Engineer: Which surface of this Burkholderia phage tail protein does the minibinder cover?
Target: MRTMNFSKYTHDHMVLTLKRMYPELVAGRDYRSAHPLGQDGEQNGPPFIAYWASDSVAQPDEADVEAFFRANEEAIRAEHVRLFRDMALRNTDSKTIAPPDAPDSIKALAVAWAAYREALRNVPEQEGFPFEVTWPAPPDEQPAGQ
Starting binder: MAAFVDINDDGLTVRAEEVVDTPDLGLTLRVNADDLDVPGPPGQQVEIRIDAPDEDELERLREALR

Backbone model:
């Protein structure tokens, strides 16, 4: 699971770092980052700049980018976690809605989604945030009690 | 089956061996670094994120990788 390792220095963290270093540039348009994968499909080295298109700003040394990341690590990790939390909330907005005449199993699933979304909202309140994060599991989308 | 994906505005197309859709955050791709015009060992697999393409291209990518 490529996004489950919120404790590494990943290509996403490098993009968020570059965004802070160069607020005049635009991620995706002006730069992209990648990180290497081992045979097991897991990250096995630091991220690197895969694309740099600015004519006005020289491409930084990757060591300088990592140094900036480490100096701002708590804030960058918090932003990264919140991006994925907010995405999960937006992608589940409709799942808490059940018509009053829906079967009880559908209503129960909607309640389970509301609980999942509450756990997502509480992620920044976890004791280890943003360095250690326990992600809530989404409920089974099969209707319960069928 | 390979999915061919544009990485930048210059039309750099790479062969993606895996595509993960993260609807608000774009696509995460697994590609060979050789396709990215960067130095590295031959055959190095890398993970990269790109902007989401339009809906027709996204559906094509989903079908190509099923």

Analyst: Binder residues 45 to 50 run along the target strand from R32 to L37, while binder residues 22 to 25 rest on the helical patch around target F84 and M87. All structures and outcomes here are computed, not measured.

Engineer: Is the V46T/P53Q mutant predicted to be a stronger binder?

Analyst: Yes, stronger, and it becomes the baseline. Binder V46 packs against target A34, H35, P36 and F48, whereas T46 keeps steady contact only with F48. Q53 adds a hydrogen bond to the backbone of target A27, which may outweigh the lost packing, though neither replacement is tested alone.

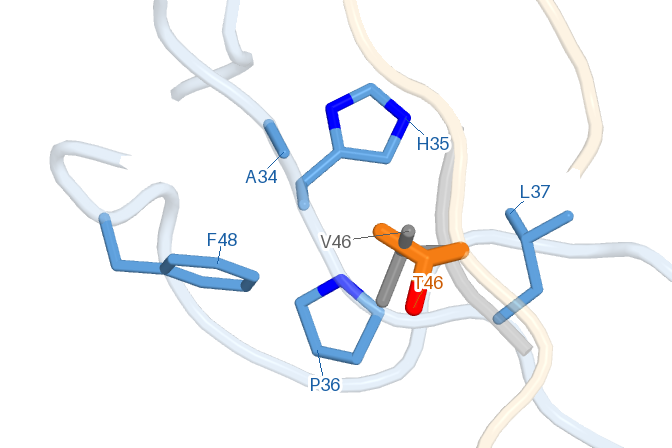
V46T beside target A34 to L37 and F48, with the old side chain gray, the new one orange and target residues blue. Dashes in these pictures mark polar contacts in a single prediction; some don't hold up in repeat predictions, and the text doesn't count them.

Engineer: Does D21W/T22N/R30T/Q53R leave predicted affinity intact?

Analyst: No, it drops sharply, and no reliable pose emerges. In the baseline, binder R30 lies against target L37 and Q53 bonds to target A27. Disturbing either could matter, as could the bulky tryptophan near target M87.

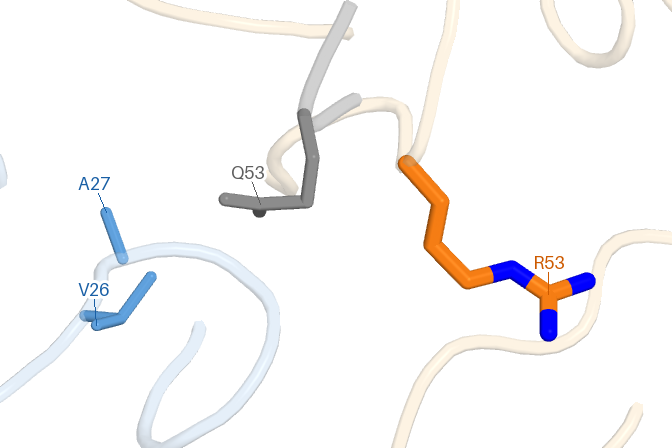
Q53R laid onto the baseline pose, near target V26 and A27.

Engineer: Does T22E/L36I/R49L improve modelled binding?

Analyst: No, it makes it much worse. Binder L49 still touches target V15 but cannot make arginine's salt bridge to target D12. Meanwhile E22 brings a negative charge close to that aspartate, so an attraction probably gives way to repulsion.

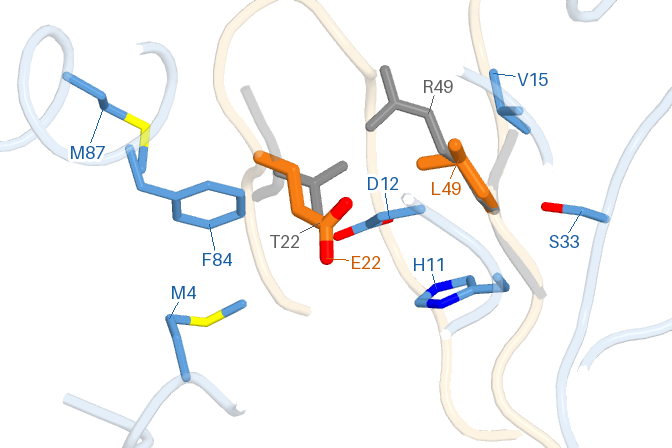
R49L and T22E with target H11, D12, V15 and F84.

Engineer: Is E18G/V20N/R49L/I50L expected to bind more strongly?

Analyst: No, it's a weaker binder. The binder loses the salt bridges from E18 to target R2 and from R49 to target D12. L49 keeps its backbone bond and packing, which suggests that shape alone does not replace the charge.

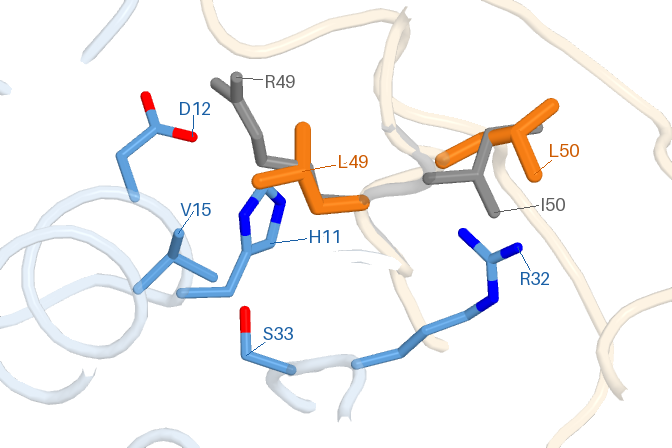
R49L and I50L with target H11, D12, V15, R32 and S33.

Engineer: Does predicted affinity survive P23I/R30Y/Q44I/I48T?

Analyst: No, it falls steeply, and the binder's placement is uncertain. In the baseline, binder P23 nestles against target L83, F84 and M87, and I48 against target A34. Isoleucine lacks proline's rigid ring and threonine adds polarity, so either patch may suffer.

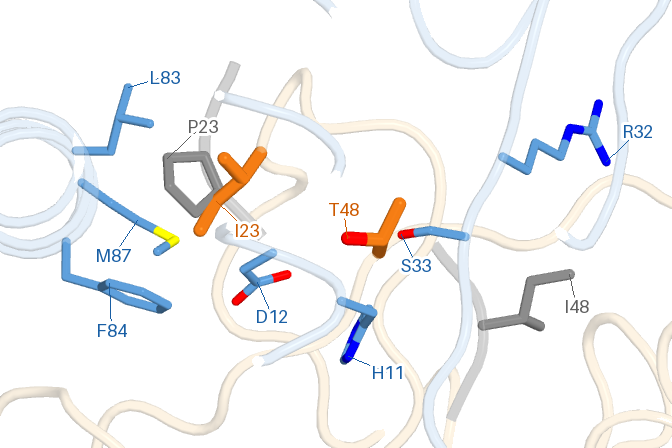
P23I and I48T with target R32, S33, L83, F84 and M87.

Engineer: Does L36M/E47G improve predicted binding?

Analyst: No, it's far worse, with no dependable pose. Binder E47 forms a salt bridge with target R2 and hydrogen bonds with target H35. Glycine removes the side chain and tends to loosen strands, making it a likelier cause than the change at peripheral L36.

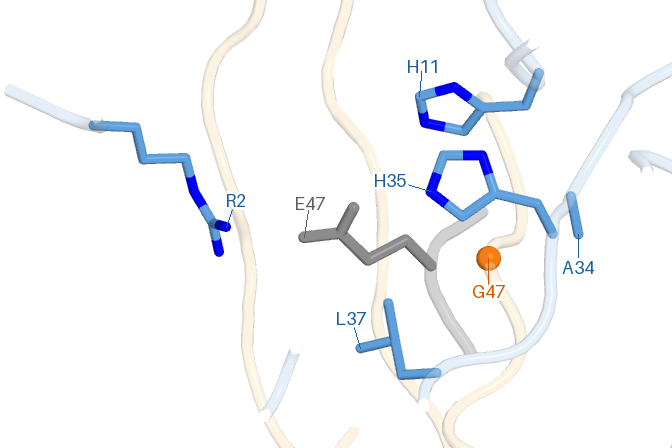
E47G laid onto the baseline pose, with target R2, H35 and L37.

Engineer: Is V20A/L36Y/I48V a stronger binder in the predictions?

Analyst: No, far weaker, without a settled pose. Of these binder residues, only I48 has steady contact in the baseline, with target A34. Valine may fill that space less well, but the contacts hardly explain so large a loss.

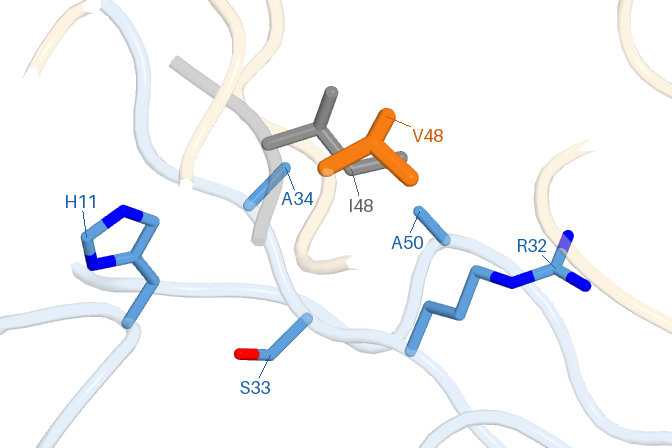
I48V laid onto the baseline pose, with target R32, S33 and A34.

Engineer: Does T22H/T28L/V38M preserve computed affinity?

Analyst: No, it drops heavily, and the pose is unresolved. Binder T28 hydrogen bonds to target H11, which leucine's side chain cannot do. V38 fits against target F48 and A50, where methionine may be too long.

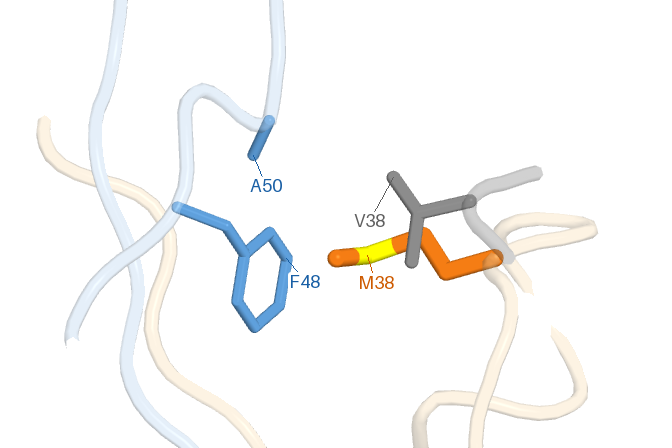
V38M laid onto the baseline pose, beside target F48 and A50.

Engineer: Does I7F/P23H/R30E/Q44I help modelled binding?

Analyst: No, it's much worse, with no trustworthy pose. Binder Q44 packs against target P36 and bonds to the backbone of target L37, and isoleucine has no amide to offer. The baseline contacts of I7, P23 and R30 are also at stake, so the cause stays open.

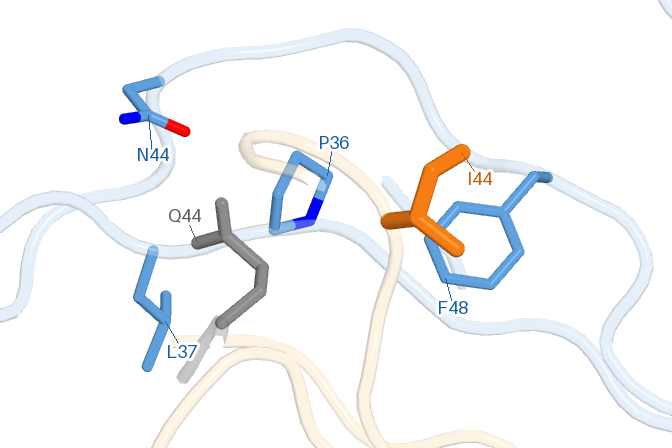
Q44I laid onto the baseline pose, with target P36, L37 and F48.

Engineer: Is I7A/E18P/D21Q predicted to bind more tightly?

Analyst: No, much more weakly, and the pose shifts. Binder A7 only grazes target R32, where isoleucine packs. P18 gives up the salt bridge to target R2 and, lacking a backbone NH, may distort its strand.

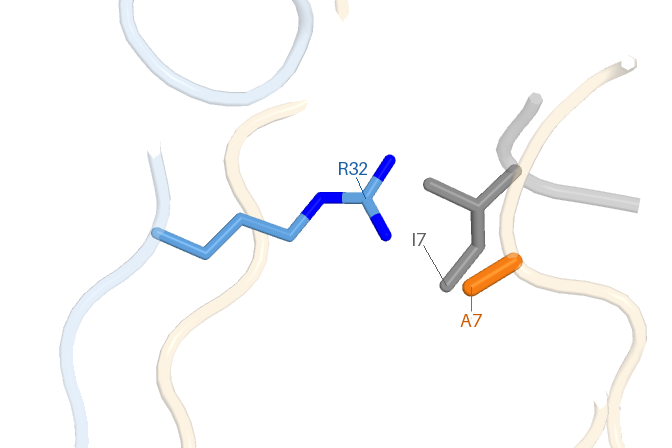
I7A beside target R32.

Engineer: Does T22S/Q45L/E47D leave predicted affinity intact?

Analyst: Affinity actually increases, and this becomes the baseline. Binder S22 hydrogen bonds to target D12, which threonine only brushes. L45 keeps the backbone pairing with target L37 and adds hydrophobic packing there. D47 retains glutamate's links to target R2 and H35. The added contacts plausibly share the credit.

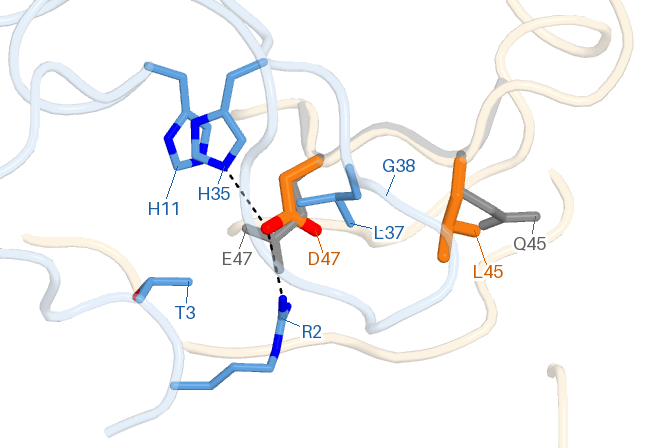
E47D and Q45L with target R2, H11, H35 and L37.

Engineer: Does E18N/R30T/I50A/D51G improve computed binding?

Analyst: No, it's far worse, and no clear pose results. Neutral N18 cannot keep the binder's salt bridge to target R2. T30 is probably too short to reach the backbone of target G41 as arginine does, and G51 lacks the side chain lying against target A27 and G28.

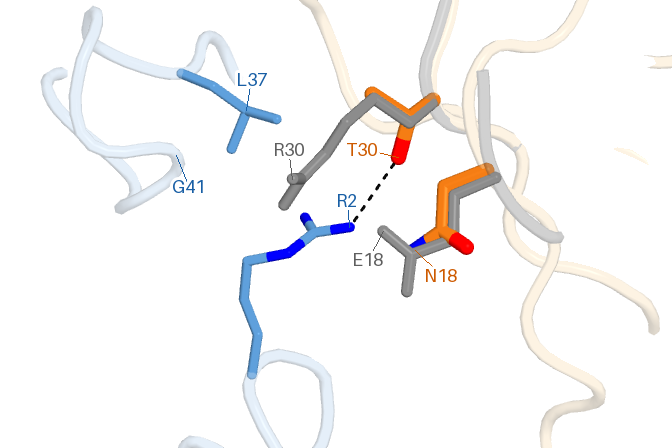
R30T and E18N with target R2, L37 and G41.

Engineer: Is L45E/R49I expected to be a stronger binder?

Analyst: No, far weaker, with its position undetermined. Binder E45 would put a charge against hydrophobic target L37, and I49 cannot form a salt bridge with target D12. Both are plausible causes.

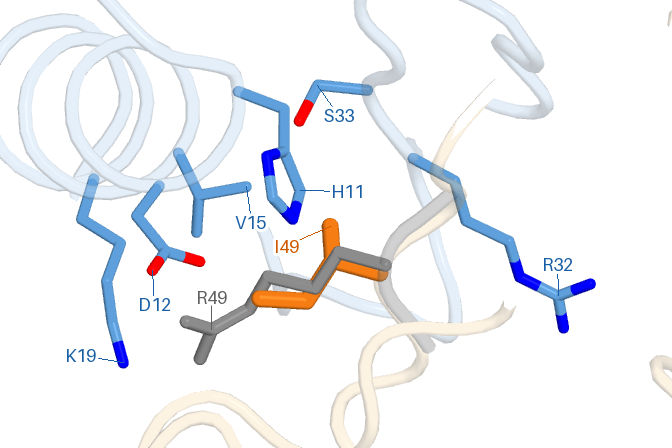
R49I with target H11, D12, V15 and K19.

Engineer: Does modelled affinity hold with A16V/D21P/D35E/T46I?

Analyst: It actually rises, making this the baseline. Binder I46 packs against target A34, H35 and F48, which T46 by now only skims, so the larger nonpolar side chain probably fits better. P21 keeps the contact with target M87, while V16 and E35 make no steady contact. The individual contributions remain unknown.

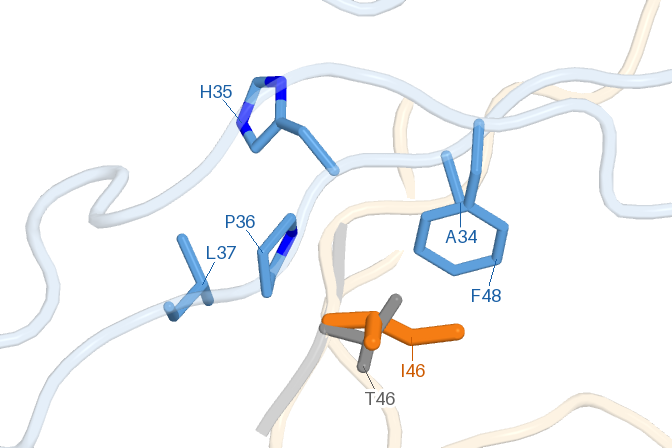
T46I beside target A34 to L37 and F48.

Engineer: Does M1V/G26I/D56E improve predicted binding?

Analyst: No, it makes it worse. None of these binder positions steadily touches the target, before or after. Nearby S22 loses its bond to target D12, perhaps because replacing flexible G26 strains the turn, but the contacts give no direct explanation.

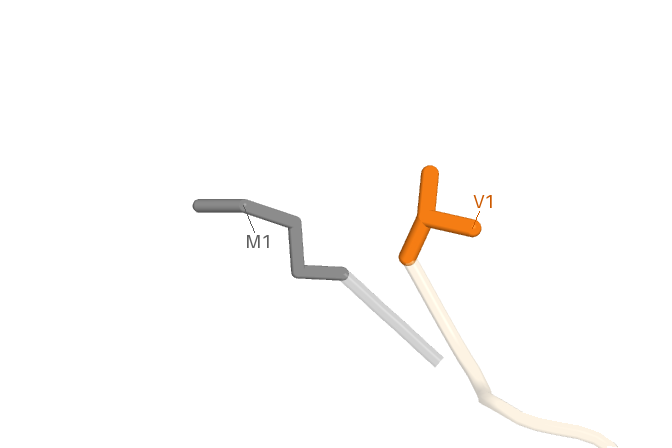
M1V, with no target residue close enough to draw.

Engineer: Is N8D/S22K/R49D/Q53L predicted to be stronger?

Analyst: No, much weaker. Binder D49 sets a negative charge beside target D12, likely turning attraction into repulsion. K22 forms its own salt bridge with that aspartate, yet the mutant as a whole does not recover.

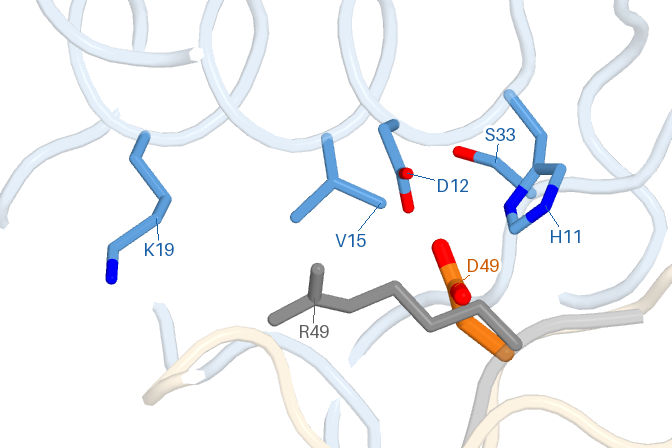
R49D with target H11, D12, V15 and K19.

Engineer: Which design comes out best, and what does this target want?

Analyst: The best carries A16V/D21P/T22S/D35E/Q45L/V46I/E47D/P53Q. It is predicted to bind far better than the start, with a well-defined modelled interface.
Final binder: MAAFVDINDDGLTVRVEEVVPSPDLGLTLRVNADELDVPGPPGQLIDIRIDAQDEDELERLREALR

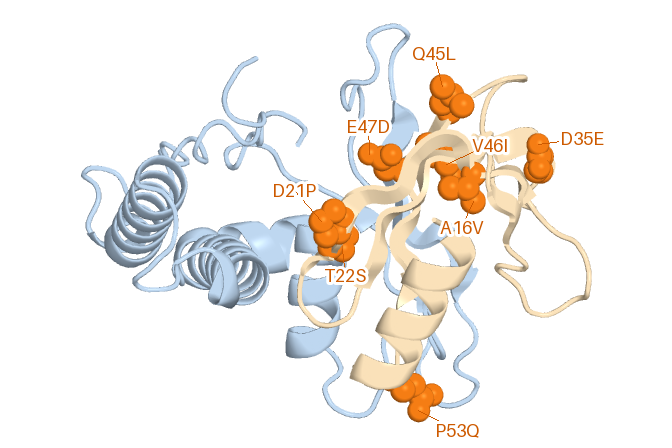
The final complex, with the target pale blue, the binder pale orange and side chains that differ from the start as orange spheres.

Analyst: The predictions favor a binder strand paired with the backbone of target S33, H35 and L37. Along it, they favor leucine at binder 45 against target L37, and isoleucines at 46 and 48 over target A34. An acid at 47 and another at 18 meet target R2, while arginine at 49 and serine at 22 engage target D12.

Around that strand, they favor keeping binder P23 on target L83 and F84, V38 on target F48 and A50, T28 at target H11, and R30 and Q44 near target L37. They disfavor acids facing target D12, removal of the salt bridges, and glycine or a charge replacing binder 47 or 45, respectively. Because every mutant combines replacements, these preferences are inferences.